Q: The target is a bacterial kinase: MQLLLFCGVQASGKSSYYKAHFADTHIRLNLDMLRTRHREALLFHACLQAKQPCVIDNTNPTAAARAKYLEPARTAHFQSIAYYFETPLADALARNATRSGKTRIPERGIIATYKQLEPPTLAEGFAAIYRVRLDPQHGYLTEKIDEI

The starting minibinder is: QNITKDEFLDLFLKALTVYRDNGGDIEKFNDEVYNLAKKYLKKEDDIDDLIEILQEAFEGDDGEPLKEQMKKLGFSEEEIEEILKLIQ

Predicted starting complex, target first:
């Protein structure tokens, strides 16, 4: 059973990548949609108990933030896989500026997340780490990496 | 557990500051407001409701649940209008 943990700034393409690759196989857990950490936690633990593959589609910028999903997943015998969205800050800001309504956020929020980013490492307990880059001509480019 | 009128106003002002300081980062808003709210509220459902009410009002989506909560706590219509002006 897989836990996919996305890591990247807001507007880096995470939700679009989920919809393109995992919408038919993995439940999406996303705080913007779920509204509260408590509701997110209830649904996450239900996925672990049911052996339901899921994606944590949040920014997950630091090892500490990721650990709160990785530790229960390890106990539940899920294989955890990181997807690291390496969207350049300028591209994320440009994508955010094209958004409307609630999905657009002030730029300083994206910049603050960018400054906090700690690239995922295998030492955190991931079975694999993938790098995702957004290419305007080729779409998403996904590469497996062994260490950063 | 019941939050008082004064406690709610204190929590509201602190949550508004958190919202503004984090640049709309909903993940940080949730984490910080949860820690503030649990000083006054014991039930997770009550904390969830508060976070949603504040978030919708601060995002400019729907202020009616916030108004209703303030009425239940005994805020007057004049006090509610004064408080809502602080959001924008």
């Amino acid at each position: 059973m897989q836990l996919l943990l996305f890591c990247g700034v807001q507007a880096s393409g995470k939700s679009s990548y989920y919809k393109a690759h995992f919408a038919d196989t993995h439940i999406r857990l996303n705080l913007d949609m779920l509204r509260t950490r408590h509701r997110e936690a209830l649904l996450f633990h239900a996925c672990l108990q049911a052996k339901q593959p899921c994606v944590i589609d949040n920014t997950n910028p630091t090892a500490a933030a990721r650990a709160k999903y990785l530790e229960p997943a390890r106990t539940a015998h899920f294989q955890s896989i990181a997807y690291y969205f390496e969207t350049p800050l300028a591209d994320a800001l440009a994508r955010n500026a094209t958004r409307s309504g609630k999905t657009r956020i002030p730029e300083r929020g994206i910049i603050a997340t960018y400054k906090q980013l700690e690239p995922p490492t295998l030492a955190e307990g991931f079975a694999a780490i993938y790098r995702v880059r957004l290419d305007p001509q080729h779409g998403y480019l996904t590469e497996k990496i062994d260490e950063i | 557990q019941n939050i008082t009128k004064d406690e709610f106003l204190d929590l509201f002002l602190k949550a508004l500051t958190v919202y503004r300081d984090n640049g709309g980062d909903i993940e940080k808003f949730n984490d910080e407001v949860y820690n503030l709210a649990k000083k006054y509220l014991k039930k997770e459902d009550d904390i969830d409701d508060l976070i949603e009410i504040l978030q919708e009002a601060f995002e400019g989506d729907d202020g009616e649940p916030l108004k209703e909560q303030m009425k239940k706590l005994g805020f007057s219509e004049e006090e509610i209008e004064e408080i809502l002006k602080l959001i924008q």

A: All structures and binding effects described here are computed, not measured.

Q: Is swapping E27D and E44Q into the binder harmful or helpful?

A: Harmful, by the prediction. Binder Glu27, on helix 2, lies against target Leu31, Asn58 and Thr59, hydrogen-bonds to Thr59 and forms a salt bridge with Arg37. Binder Glu44, on helix 3, rests on target His38. The variant has no reliable placement. Aspartate may be too short, though either swap could be responsible.

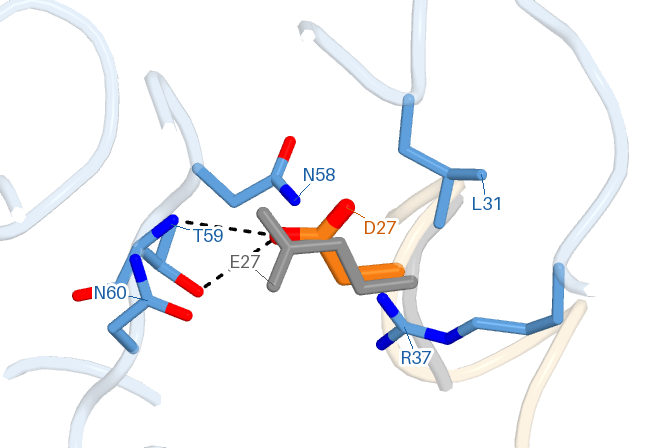
E27D, with the old side chain gray, the new one orange, and target residues including Arg37 and Thr59 blue. Throughout, dashed lines are the polar contacts of just the one model drawn; some don't hold up in repeat predictions, and the text doesn't count them.

Q: Do E27A and K28L make a better or a worse binder?

A: A worse one is predicted, with no dependable pose. Alanine cannot supply Glu27's polar contacts, and leucine lacks the amine of binder Lys28, which hydrogen-bonds to target Gln116.

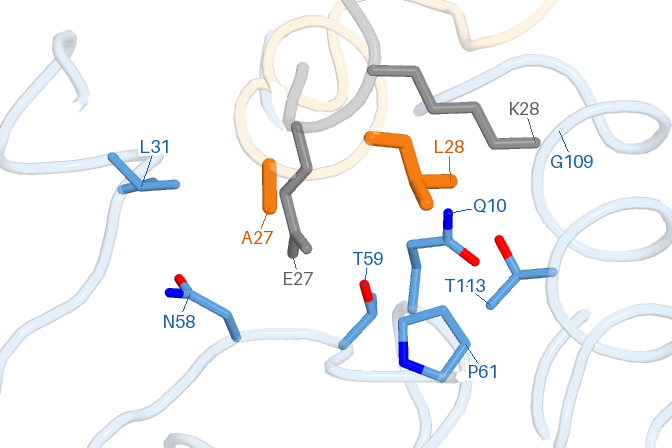
E27A and K28L near target Leu31, Thr59 and Thr113.

Q: What is the expected outcome of E44R with I51V?

A: Probably diminished binding. On helix 3, arginine reverses the charge beside target His38, while valine trims the side chain resting on target Thr36. Either might explain why the pose becomes uncertain.

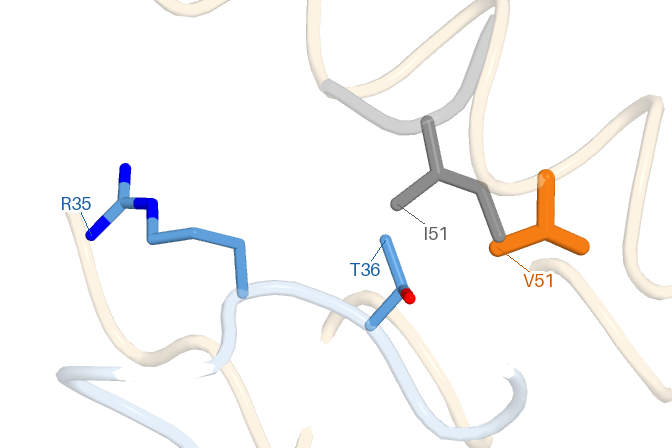
I51V beside target Arg35 and Thr36.

Q: Give a verdict on N22L with E56D: tighter, looser or the same?

A: About the same, as modelled, so the starting sequence remains the working design. Binder loop position 22 grazes target Gly109 either way. On helix 3, Asp56 turns a marginal contact with target Arg35 into a salt bridge, but binder Glu27 loses its bridge to target Arg37, perhaps cancelling the gain.

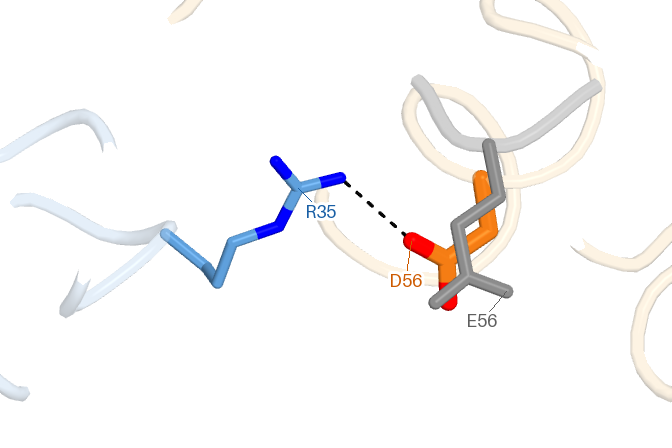
E56D beside target Arg35.

Q: Do E27L and D45E harm or help?

A: They are predicted to harm, leaving no trustworthy pose. Leucine offers bulk but none of Glu27's side-chain hydrogen bonding. That seems the likelier cause, since binder Asp45 only brushes target His38.

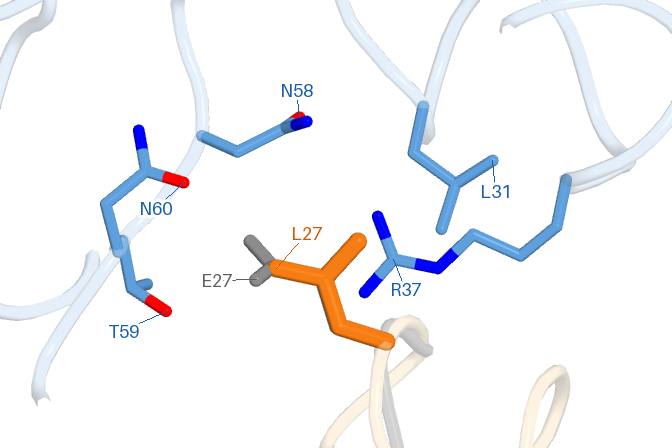
E27L overlaid on the earlier pose, near target Leu31, Arg37 and Thr59.

Q: Is the binder better or worse with D25N and N30F?

A: Worse, in the prediction, and it cannot be placed reliably. Binder Asp25, in a loop, skims target Gln10 and Thr113. Asn30, on helix 2, nestles against target Leu31 and Arg37 and hydrogen-bonds to the Arg35 backbone. Phenylalanine cannot make that bond and may crowd the spot.

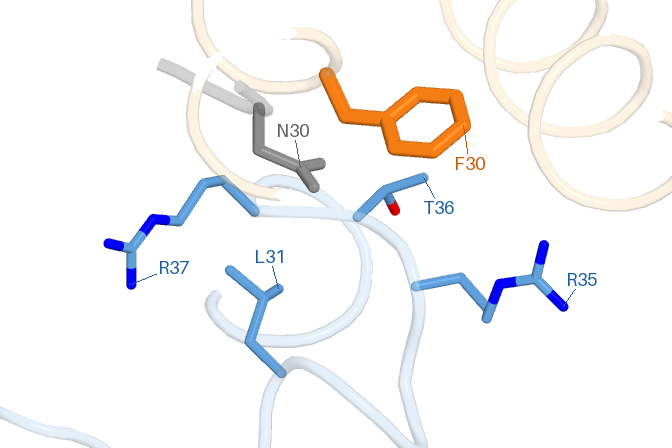
N30F overlaid on the earlier pose, near target Leu31, Arg35 and Arg37.

Q: What should I expect from G24K, D48Y, E52G and E56W together?

A: Probably weaker binding, with no settled pose. On helix 3, Asp48 hydrogen-bonds to target Thr36 and His38, and Glu52 pairs with target Arg39. Tyrosine may be too bulky, while glycine removes a charge and may loosen the helix. Binder Gly24 and Glu56 have only marginal contacts, but the four effects cannot be separated.

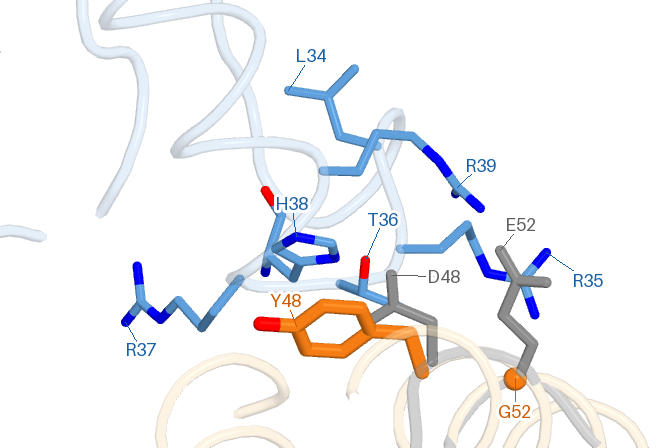
D48Y and E52G overlaid on the earlier pose, near target Thr36, His38 and Arg39.

Q: Tighter, looser or the same with Q55S and E56K?

A: Tighter, as computed, and both enter the working design. Binder Gln55 hardly meets target Arg35, whereas Ser55 hydrogen-bonds to it, perhaps because a short side chain fits better. Position 56 still only grazes that arginine, and binder Ile26 gains contact with target Asp32. Neither swap can take sole credit.

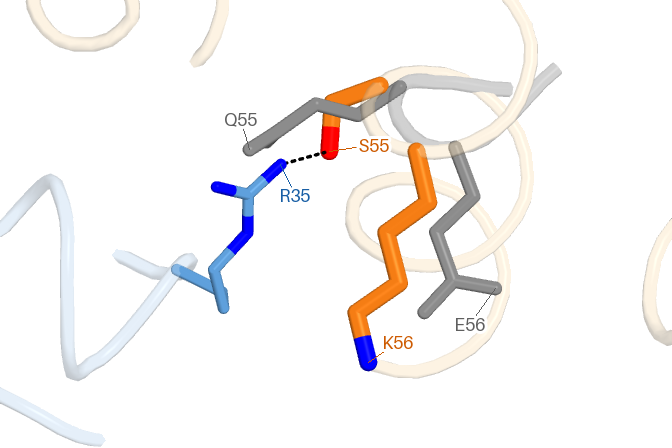
Q55S and E56K beside target Arg35.

Q: Is K56E with E59Y harmful or helpful?

A: Very harmful, the prediction suggests, with no credible pose. Binder Glu59, on helix 3, forms a salt bridge with target Arg35 that tyrosine cannot replace. Since K56E merely restores the starting residue, suspicion falls more on E59Y.

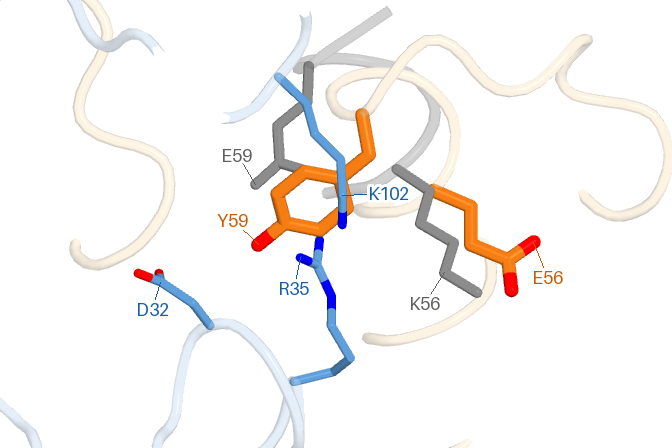
E59Y and K56E overlaid on the earlier pose, near target Asp32, Arg35 and Lys102.

Q: Do E44D and D62N give a better or a worse binder?

A: A better one is predicted, and both are kept. Binder Asp44 rests on target His38 as glutamate does, and loop position 62 has no lasting contact either way. Binder Lys56 settles against target Arg35, while binder Asp61 loses its packing and salt bridge with target Lys102. These contacts do not clearly explain the gain.

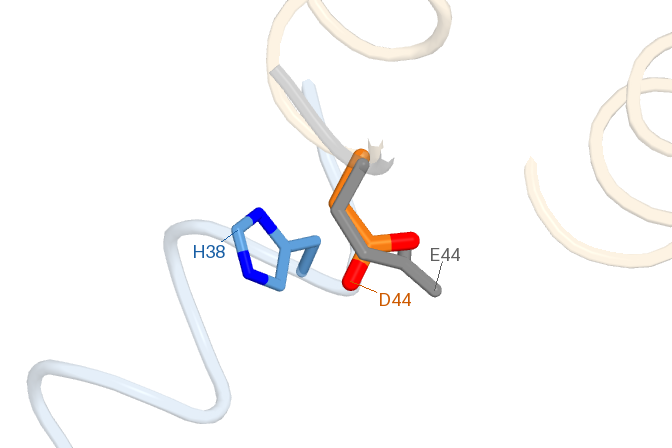
E44D beside target His38.

Q: What is the expected outcome of G23P with D48S?

A: Probably much weaker binding. In the binder's loop, Pro23 lies against target Pro106 and Arg108, which glycine only skims. Binder Ser48 keeps the hydrogen bond to target Thr36 but drops the one to His38. New polar contacts appear elsewhere, yet binder Ile26 leaves target Asp32, and binder Glu27 loses target Asn58 and the Thr59 backbone bond. Those losses may outweigh the gains.

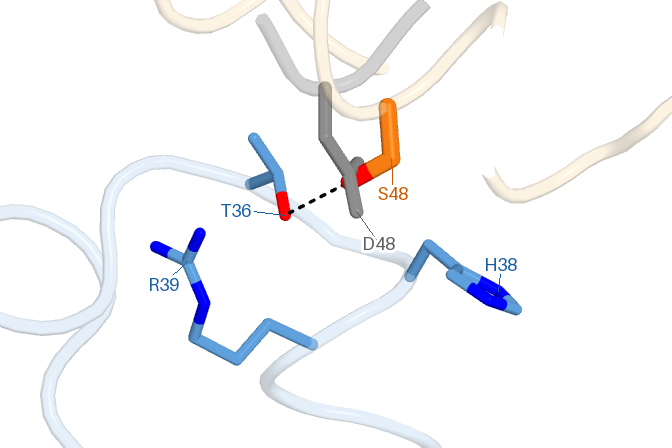
D48S near target Thr36, His38 and Arg39.

Q: And the verdict on G23P and D48S combined with L13K and E82K?

A: Tighter, as modelled, so all four join the working design. Pro23 and Ser48 make the same contacts as in the previous round, and binder Asp45 again hydrogen-bonds to target His38. This time binder Ile26 and Glu27 keep their contacts, though Lys28 loses its bond to target Gln116. The added lysines, on helices 1 and 5, jointly make the difference, yet neither position steadily touches the target, so any effect is presumably indirect.

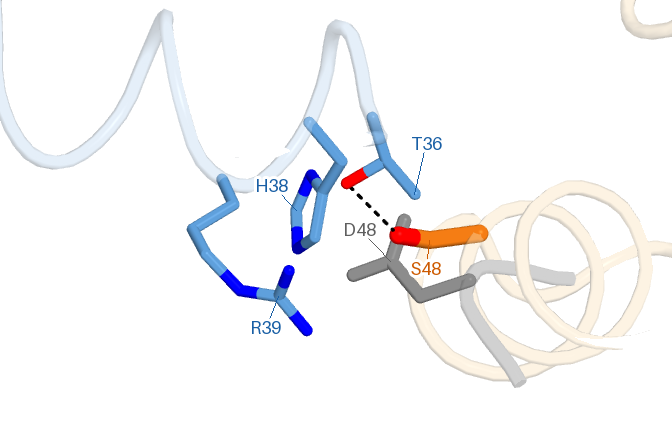
D48S with target Thr36, His38 and Arg39.

Q: Are D31E and E59G harmful or helpful?

A: Severely harmful, by the prediction, and the placement becomes unreliable. Both disturb salt bridges: binder Asp31, on helix 2, pairs with target Arg37, and binder Glu59 with target Arg35. Glutamate may overreach, and glycine has no charge to offer.

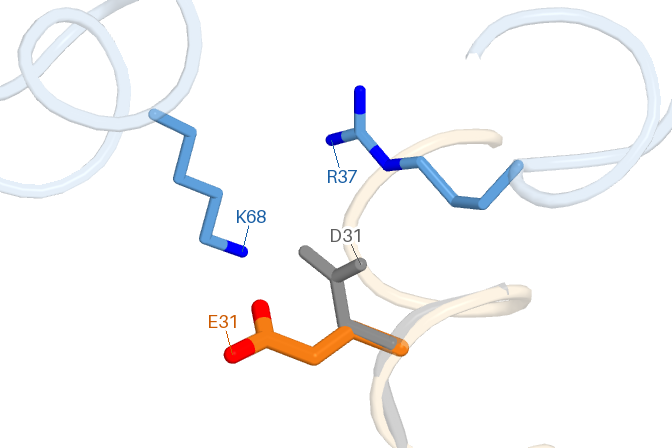
D31E overlaid on the earlier pose, near target Arg37 and Lys68.

Q: Better or worse with I26M and E27D?

A: Far worse, as computed, without a dependable pose. Binder Ile26 fits against target Leu31 and Asp32, and binder Glu27 now hydrogen-bonds to the backbones of target Thr59 and Asn60. Flexible methionine may fit less snugly, and aspartate may fall short.

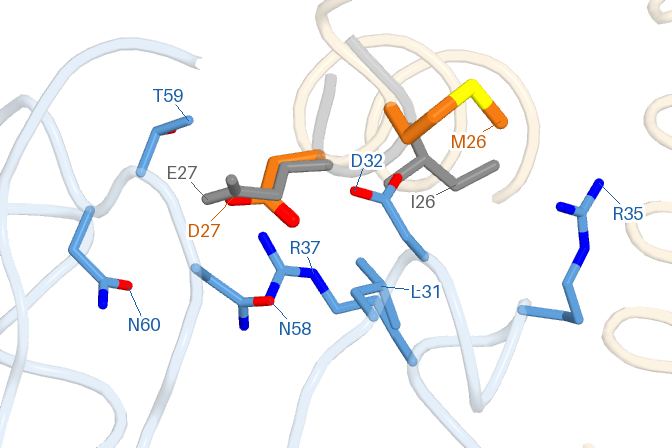
E27D and I26M overlaid on the earlier pose, near target Leu31, Asp32 and Thr59.

Q: What should I expect from D25N with D45Q?

A: Probably improved binding, and both carry forward. Binder Asn25 only brushes target Thr113, and binder Gln45 gives up aspartate's hydrogen bond to target His38, so the contacts do not explain it. Seeing D25N tolerated here does point to N30F as the earlier problem.

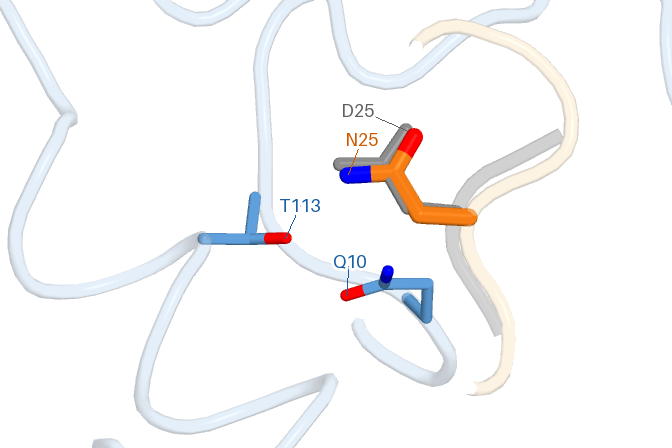
D25N near target Gln10 and Thr113.

Q: Tighter, looser or the same with E27D and E59M?

A: Much looser, in the prediction, with no clear pose. Binder position 27 is again shortened, and uncharged methionine cannot keep the salt bridge to target Arg35. Either could be enough.

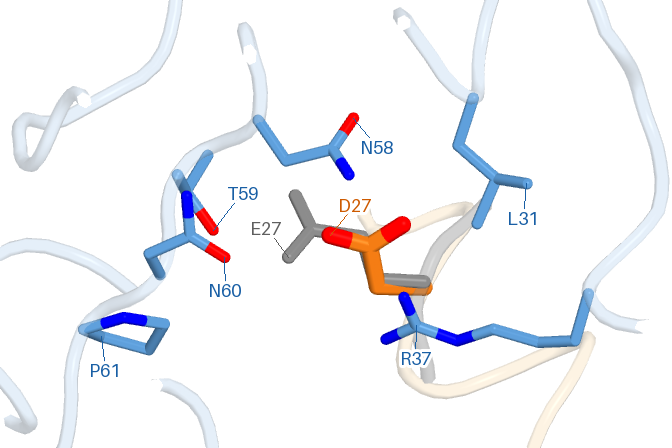
E27D overlaid on the earlier pose, near target Arg37, Thr59 and Asn60.

Q: Do D31E and P65F harm or help?

A: They are predicted to harm greatly, leaving the pose unresolved. Binder Pro65, on helix 4, has no stable target contact, which suggests that Asp31's bridge to target Arg37 is sensitive to length. Phenylalanine could also disturb the binder's fold.

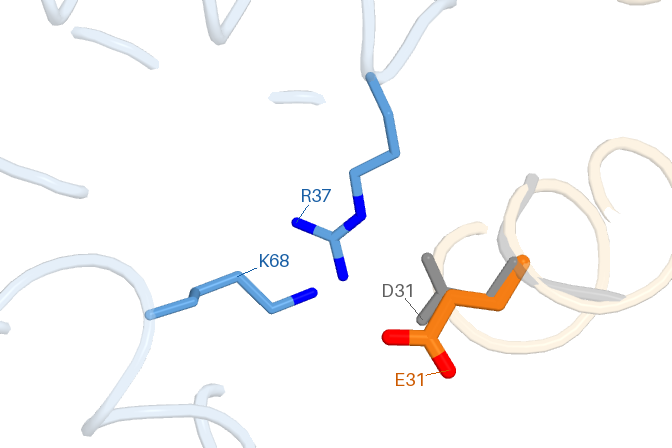
D31E overlaid on the earlier pose, beside target Arg37 and Lys68.

Q: Do D31T and D44I make a better or a worse binder?

A: A far worse one is predicted, again without reliable placement. Threonine cannot form the salt bridge to target Arg37, and isoleucine puts a nonpolar group beside target His38. Both may contribute.

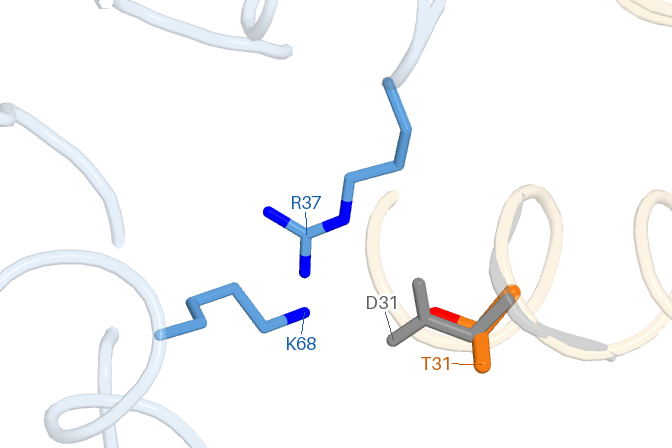
D31T overlaid on the earlier pose, near target Arg37 and Lys68.

Q: What is the expected outcome of P23E, I26G, K28S and K56E?

A: Probably greatly diminished binding, in a different pose. The binder loses Pro23's packing against target Pro106 and Arg108, and Gly26 scarcely reaches target Leu31 and Asp32. Binder Ser28 hydrogen-bonds to target Gln10, while position 56 leaves target Arg35 to graze His38. Losing two nonpolar supports may let the binder shift.

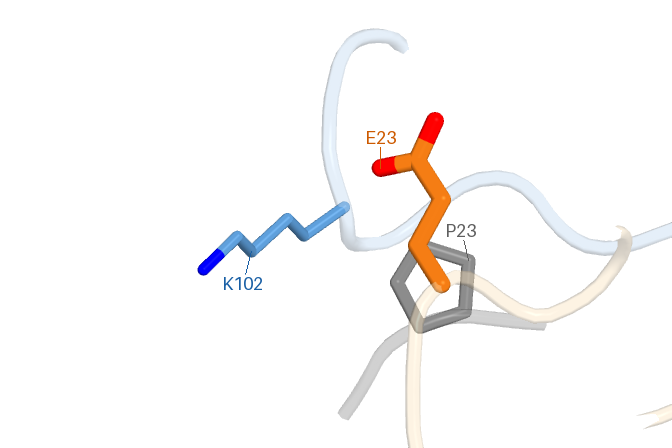
P23E near target Lys102, with the old binder overlaid on the new pose.

Q: Which design comes out best overall?

A: The one carrying L13K, G23P, D25N, E44D, D45Q, D48S, Q55S, E56K, D62N and E82K. It is predicted to bind far better than the start, with a confidently modelled interface: QNITKDEFLDLFKKALTVYRDNPGNIEKFNDEVYNLAKKYLKKDQDISDLIEILSKAFEGDNGEPLKEQMKKLGFSEEEIEKILKLIQ

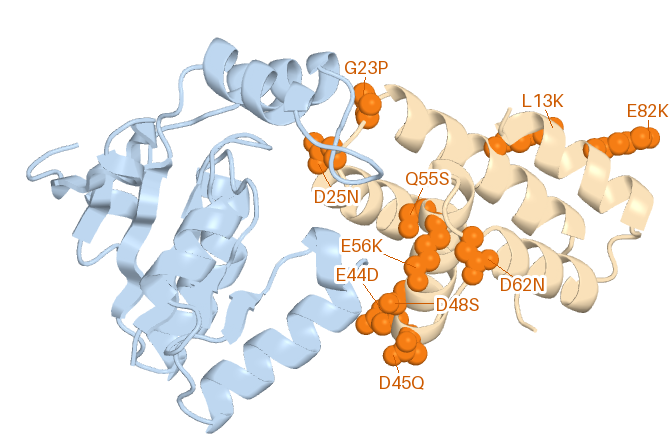
The final complex, with the target pale blue, the binder pale orange and side chains that differ from the start as orange spheres.

Q: What does this target want from a binder?

A: The predictions favor well-placed acids facing its arginines: binder Asp31 for target Arg37, Glu52 for target Arg39 and Glu59 for target Arg35. They also favor glutamate at binder position 27, long enough to reach the backbone of target Thr59 and Asn60.

Around these, they favor compact polar binder residues: Asn30 at the backbone of target Arg35 and Arg37, Ser48 at target Thr36 and Ser55 at target Arg35. Nonpolar support comes from binder Ile26 on target Leu31, Ile51 on target Thr36 and Pro23 on target Pro106. Pro23 and Ser48, however, are favored only alongside binder Lys13 and Lys82.

The predictions disfavor variants that shorten or neutralize binder Glu27, replace Asp31 or Glu59, or put aromatic rings at positions 30 or 48, although no swap appears alone. Negative charge is not needed everywhere: neutral amides are accepted at binder positions 25, 45 and 62.